Variants of a minibinder against an Actinomycetota ferredoxin

The target is ferredoxin from Actinomycetota.

Target sequence: MTVRLRVDWPDCRARGLCHEVLPELVDLDEWGYPVITGEVTPELLADARVAVRMCPRLALRLVT

Starting binder sequence: SPDERLERRVFIAAIRAAMRELRVEFREAGVLKTKSGRARFERMIRRFKRAIRRVRKGEIKPPFTVAELKETKNPLLRRIFKEILAQ

All structures and binding outcomes here are computed predictions, and none has been measured in an experiment.

The first design has tyrosine in place of Arg40, glutamate in place of Arg54, valine in place of Ile60 and alanine in place of Pro63. It is predicted to bind far less tightly than the starting binder, which remains the baseline. In that baseline, Arg40 and Arg54 on helix 2 form salt bridges with target Asp47 and Glu20, while loop residue Pro63 rests against target Arg13, Pro56 and Arg57. The variant cannot be placed reliably, so the loss of these interactions is only a possible cause.

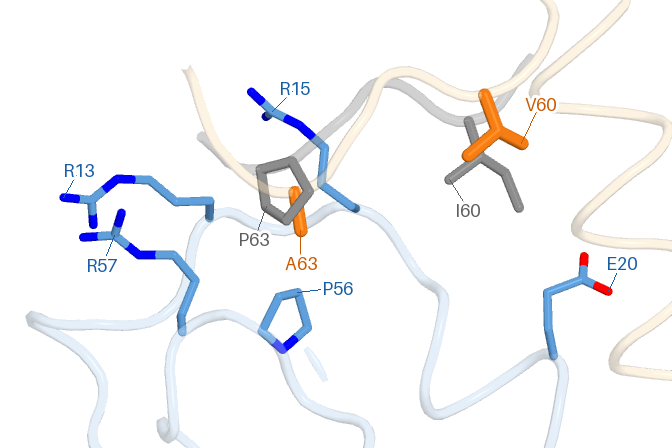
Alanine in place of Pro63 and valine in place of Ile60, overlaid on the baseline pose, with old side chains gray, new ones orange and target Arg13, Arg15, Glu20, Pro56 and Arg57 blue. The close-ups each come from a single predicted structure, whose polar contacts are dashed; the description keeps to bonds found in a majority of the models.

With leucine in place of Glu21, methionine in place of Arg40, lysine in place of Glu68 and glycine in place of Leu77, the binder is expected to grip the target far worse. The original residues, one on each helix, respectively pair with target Arg53, Asp47 and Arg57 and contact target Pro56. Again no dependable pose emerges, and no single edit can be blamed.

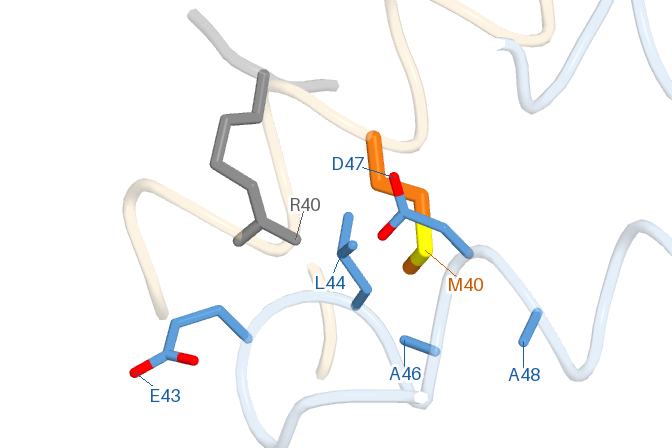
Methionine in place of Arg40, overlaid on the baseline pose near target Glu43 and Asp47.

For methionine in place of Glu21, glutamate in place of Val31, serine in place of Met44 and tyrosine in place of Leu77, the predicted binding outlook is far better. On helix 4, Tyr77 keeps leucine's contact with target Pro56 and adds packing against target Met54 and a hydrogen bond to its backbone. Ser44 on helix 2 trades packing against target Val21 and Asp47 for a hydrogen bond to Asp47. Met21 on helix 1 replaces a salt bridge with packing against target Val50 and Arg53, while loop position 31 makes no stable contact either way. The new hydroxyl groups plausibly help, although their share is not isolated. This design becomes the baseline.

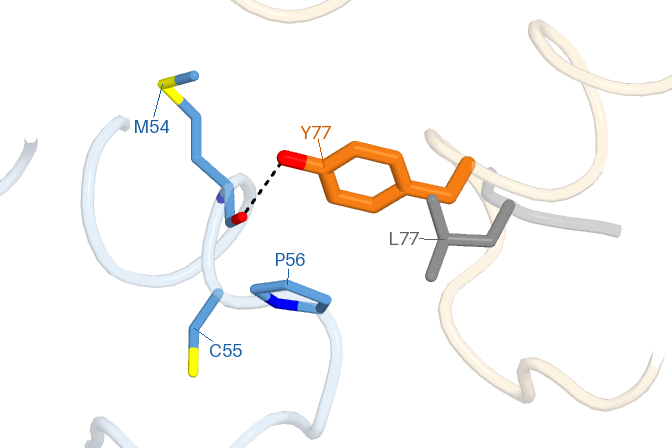
Tyrosine in place of Leu77, beside target Met54, Cys55 and Pro56.

The design with lysine in place of Arg54 shows essentially unchanged predicted binding. Lysine preserves the salt bridge from helix 2 to target Glu20 and also packs against that residue, suggesting that either positive side chain serves. The baseline keeps arginine.

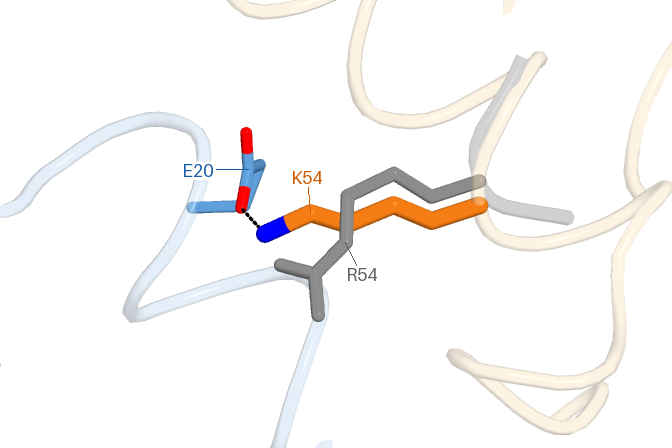
Lysine in place of Arg54, beside target Glu20.

For glycine in place of Phe48 and lysine in place of Glu68, the computed verdict is a greatly impaired binder. Glycine removes the helix 2 ring that covers target Val21, and it is generally a poor helix former. On helix 3, Glu68 pairs with target Arg13 in this baseline, whereas lysine brings a positive charge near target Arg57. Lost hydrophobic packing and charge repulsion may both contribute, and neither edit is kept.

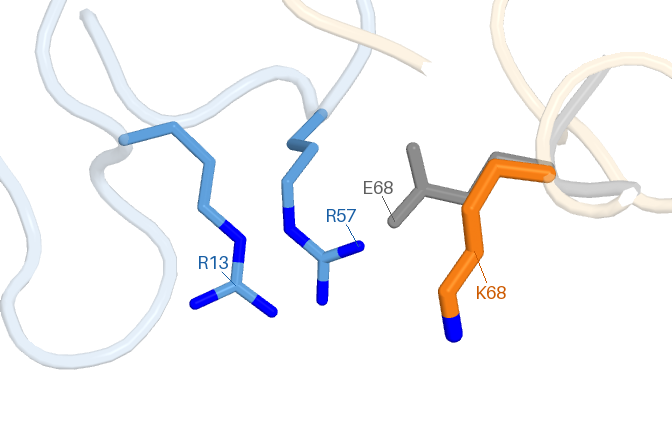
Lysine in place of Glu68, with target Arg13 and Arg57.

Here tyrosine in place of Phe26 and isoleucine in place of Thr72 raise predicted binding. On helix 1, Tyr26 retains the ring's contact with target Ala46 and adds packing and a hydrogen bond with target Asp47, whose carboxylate is a natural partner for a hydroxyl. In the loop before helix 4, Ile72 lies against target Pro56, which threonine only grazes. Both edits enter the baseline.

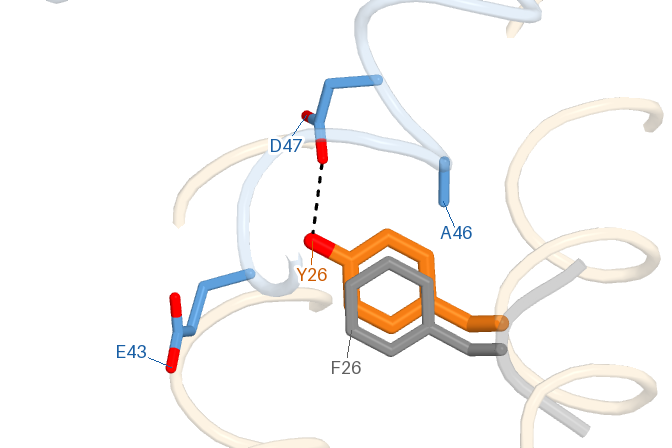
Tyrosine in place of Phe26, with target Glu43, Ala46 and Asp47.

Taken alone, methionine in place of Ala51 is predicted to make binding far tighter. Alanine on helix 2 scarcely reaches target Leu17 and Glu20, while the longer methionine packs against Glu20. Elsewhere, binder Pro63 gains contact with target Leu17, and binder Leu76 with target Met54. The flexible side chain probably fills spare room and helps the wider interface settle. The edit is carried forward.

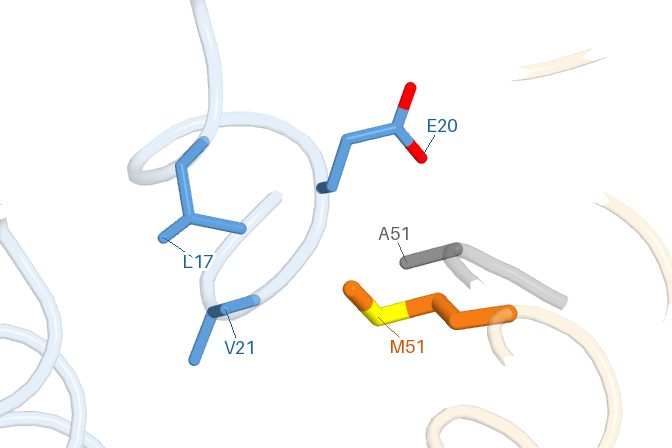
Methionine in place of Ala51, with target Leu17, Glu20 and Val21.

With lysine in place of Leu22, histidine in place of Arg40, lysine in place of Arg47 and methionine in place of Asn74, the modelled grip is far worse. Lys22 on helix 1 gains a salt bridge to target Asp47 but covers less of the target's helix, and Lys47 on helix 2 loses contact with target Pro23. His40 touches target Glu43 as arginine does. Loop residue Met74 packs against target Arg53 and Leu58 but lacks asparagine's hydrogen bonds to the backbone of target Arg53 and Cys55. These losses apparently outweigh the gains, and the baseline stands.

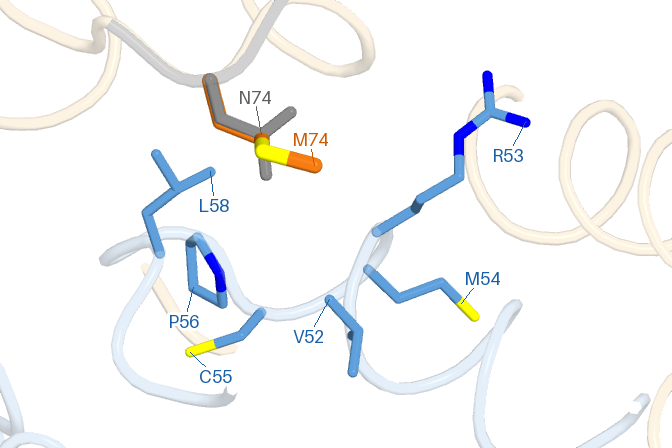
Methionine in place of Asn74, with target Arg53, Cys55 and Leu58.

For methionine in place of Ile15 and leucine in place of Pro75, the predicted outlook is worse. On helix 1, Ile15 only brushes target Met54, whereas Met15 reaches target Leu17. Leu75 on helix 4 gives up proline's marginal contact with target Leu58. Although other contacts appear, binder Met21 and Leu22 lose some packing and binder Arg47 loses its hydrogen bond to the target backbone, which suggests a less favorable fit overall. Neither edit is retained.

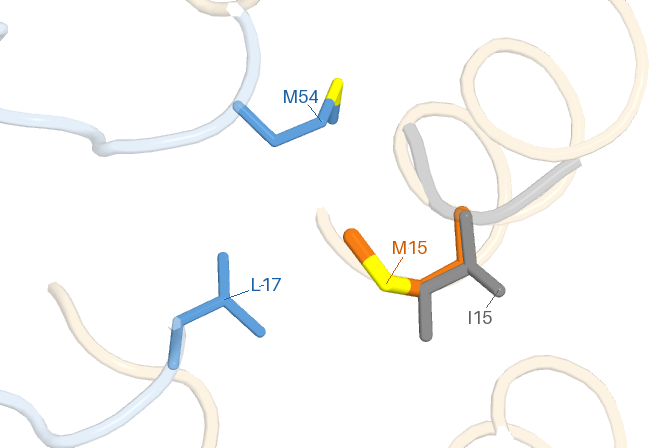
Methionine in place of Ile15, with target Leu17 and Met54.

The design with leucine in place of both Ala18 and Arg40 shows far poorer predicted binding. Ala18 on helix 1 sits against target Met54, and leucine extends to target Val50 and Arg53 as well. However, binder Met21 loses target Val50 and binder Leu76 loses target Met54, as though the added bulk crowds them out. Leu40 still touches target Glu43, but removing a positive charge beside that acid may also matter. The baseline is unchanged.

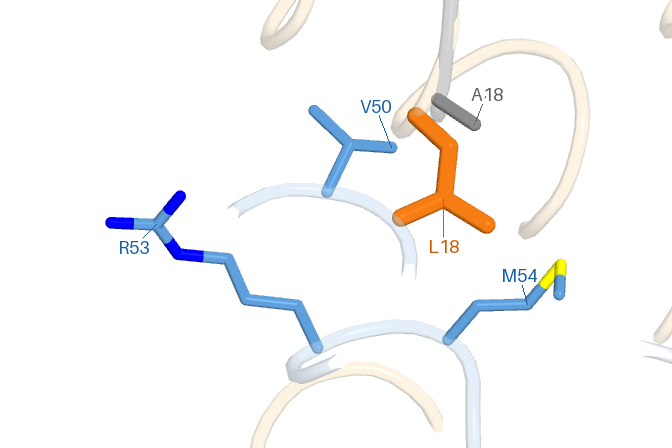
Leucine in place of Ala18, with target Val50, Arg53 and Met54.

For phenylalanine in place of Tyr26, valine in place of Glu31, lysine in place of Arg40 and alanine in place of Leu76, the computed verdict is an impaired binder. Phe26 cannot hydrogen bond to target Asp47, and Ala76 on helix 4 no longer reaches target Met54. Position 31 remains peripheral. New salt bridges, including one from Lys40 to target Asp47, seem not to compensate, and the edits are dropped.

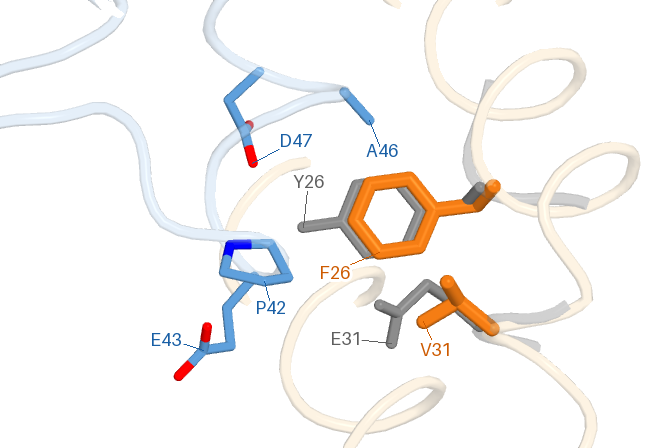
Phenylalanine in place of Tyr26 and valine in place of Glu31, with target Pro42, Glu43, Ala46 and Asp47.

Here alanine in place of Met21 keeps predicted binding about steady. Methionine lies against target Val50 and Arg53, which alanine hardly reaches. That packing therefore appears dispensable, and it probably does not explain the earlier gain that came with Met21. Methionine stays in the baseline.

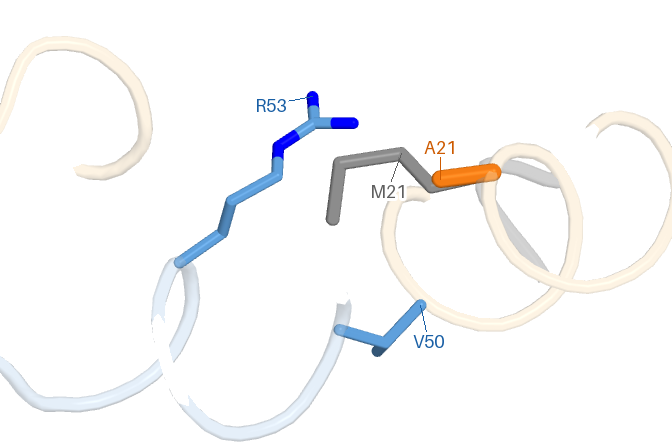
Alanine in place of Met21, with target Val50 and Arg53.

Taken together, valine in place of Ile15, glutamate in place of Tyr26 and lysine in place of both Arg47 and Met51 are predicted to make binding far weaker. Val15 remains marginal, but Glu26 sets a negative charge beside target Asp47, where tyrosine donates a hydrogen bond. Lys47 loses arginine's contacts with target Pro23 and Glu24. Lys51 pairs with target Glu20 while binder Arg54 loses that partner, so the new salt bridge may add little. Repulsion and lost contacts are plausible causes, and the baseline stands.

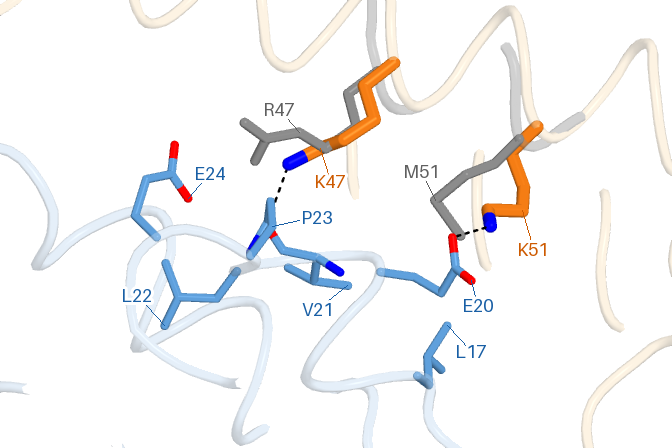
Lysine in place of both Arg47 and Met51, with target Glu20, Val21, Pro23 and Glu24.

With serine in place of Lys57, methionine in place of Ile60, glutamate in place of Lys70 and threonine in place of Ile72, the binder is expected to grip about as well as the baseline. Helical positions 57 and 70 have no stable target contact before or after. In the loops, Met60 gains packing against target Glu20, while Thr72 largely withdraws from target Pro56. These effects may be small or may cancel, and none of the edits is adopted.

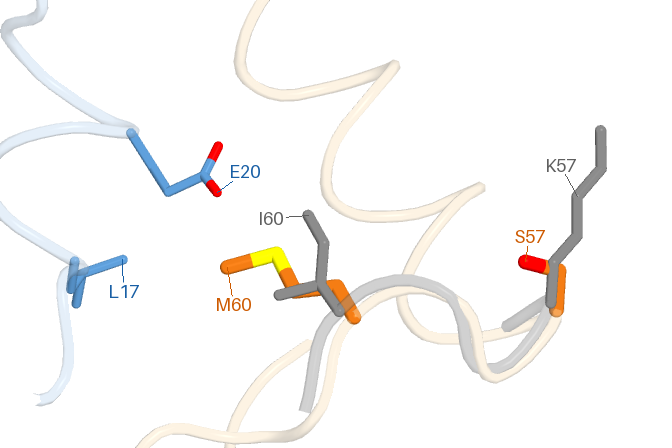
Methionine in place of Ile60 and serine in place of Lys57, with target Leu17 and Glu20.

For lysine in place of Ser44, the predicted outlook is neutral. Where serine hydrogen bonds to target Asp47, lysine forms salt bridges with target Glu24 and Asp47 and bonds to the backbone of target Val21. Neighboring binder Arg47 loses its own bonds to Glu24 and Val21, so lysine seems mostly to take over existing interactions. Serine is retained.

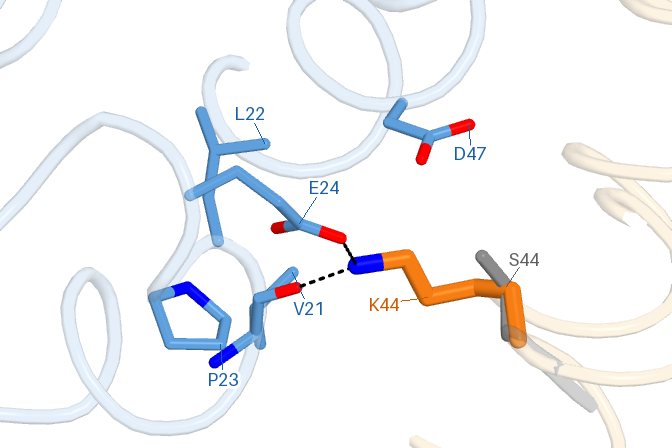
Lysine in place of Ser44, with target Val21, Glu24 and Asp47.

The design with tryptophan in place of Arg47 and serine in place of Ile60 shows poorer predicted binding. Tryptophan bonds to the backbone of target Glu20 but gives up arginine's contacts with target Val21, Pro23 and Glu24, and binder Arg54 loses its salt bridge. Ser60 forfeits only a faint contact. Weaker charge pairing along this acidic stretch is a likely cause, although the edits are not separated. Neither is kept.

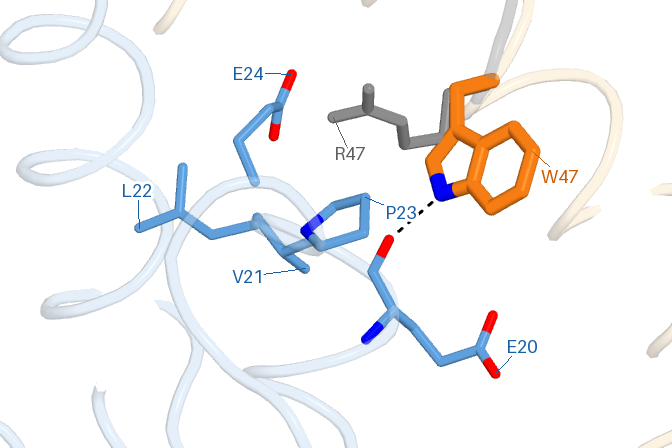
Tryptophan in place of Arg47, with target Glu20, Val21, Pro23 and Glu24.

The best design overall carries Met21, Tyr26, Glu31, Ser44, Met51, Ile72 and Tyr77. It is predicted to bind far better than the starting binder, and its interface is modelled with confidence.

Final binder sequence: SPDERLERRVFIAAIRAAMRMLRVEYREAGELKTKSGRARFERSIRRFKRMIRRVRKGEIKPPFTVAELKEIKNPLYRRIFKEILAQ

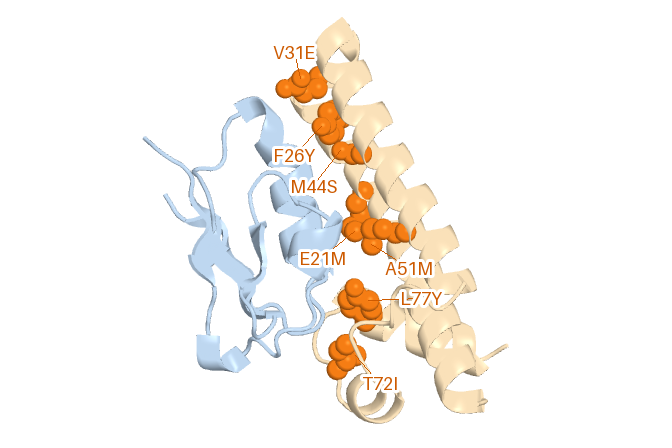
The final complex, with the target pale blue, the binder pale orange and side chains that differ from the start as orange spheres.

The predictions favor a binder that covers the target's nonpolar surface and supplies partners for nearby acids and backbone groups. Binder Phe11, Ala18, Leu22, Phe48 and Leu76 cover target Leu17, Val21, Val50 and Met54, while binder Pro63 and Phe64 meet target Pro56. The clearest single preference is for methionine over alanine at binder position 51. Grouped edits also support Tyr26 facing target Asp47, Asn74 and Tyr77 bonding to the target backbone, and Arg47 pairing with target Glu24. Binder position 54 accepts arginine or lysine, position 44 serine or lysine, and position 21 methionine or alanine.

The predictions disfavor designs that put like charges together, as with glutamate at binder position 26 or lysine at 68, add bulk at 18, remove the ring at 48 or replace Arg47, though each of these cautions rests on combined edits. An added contact is best judged alongside the contacts it displaces.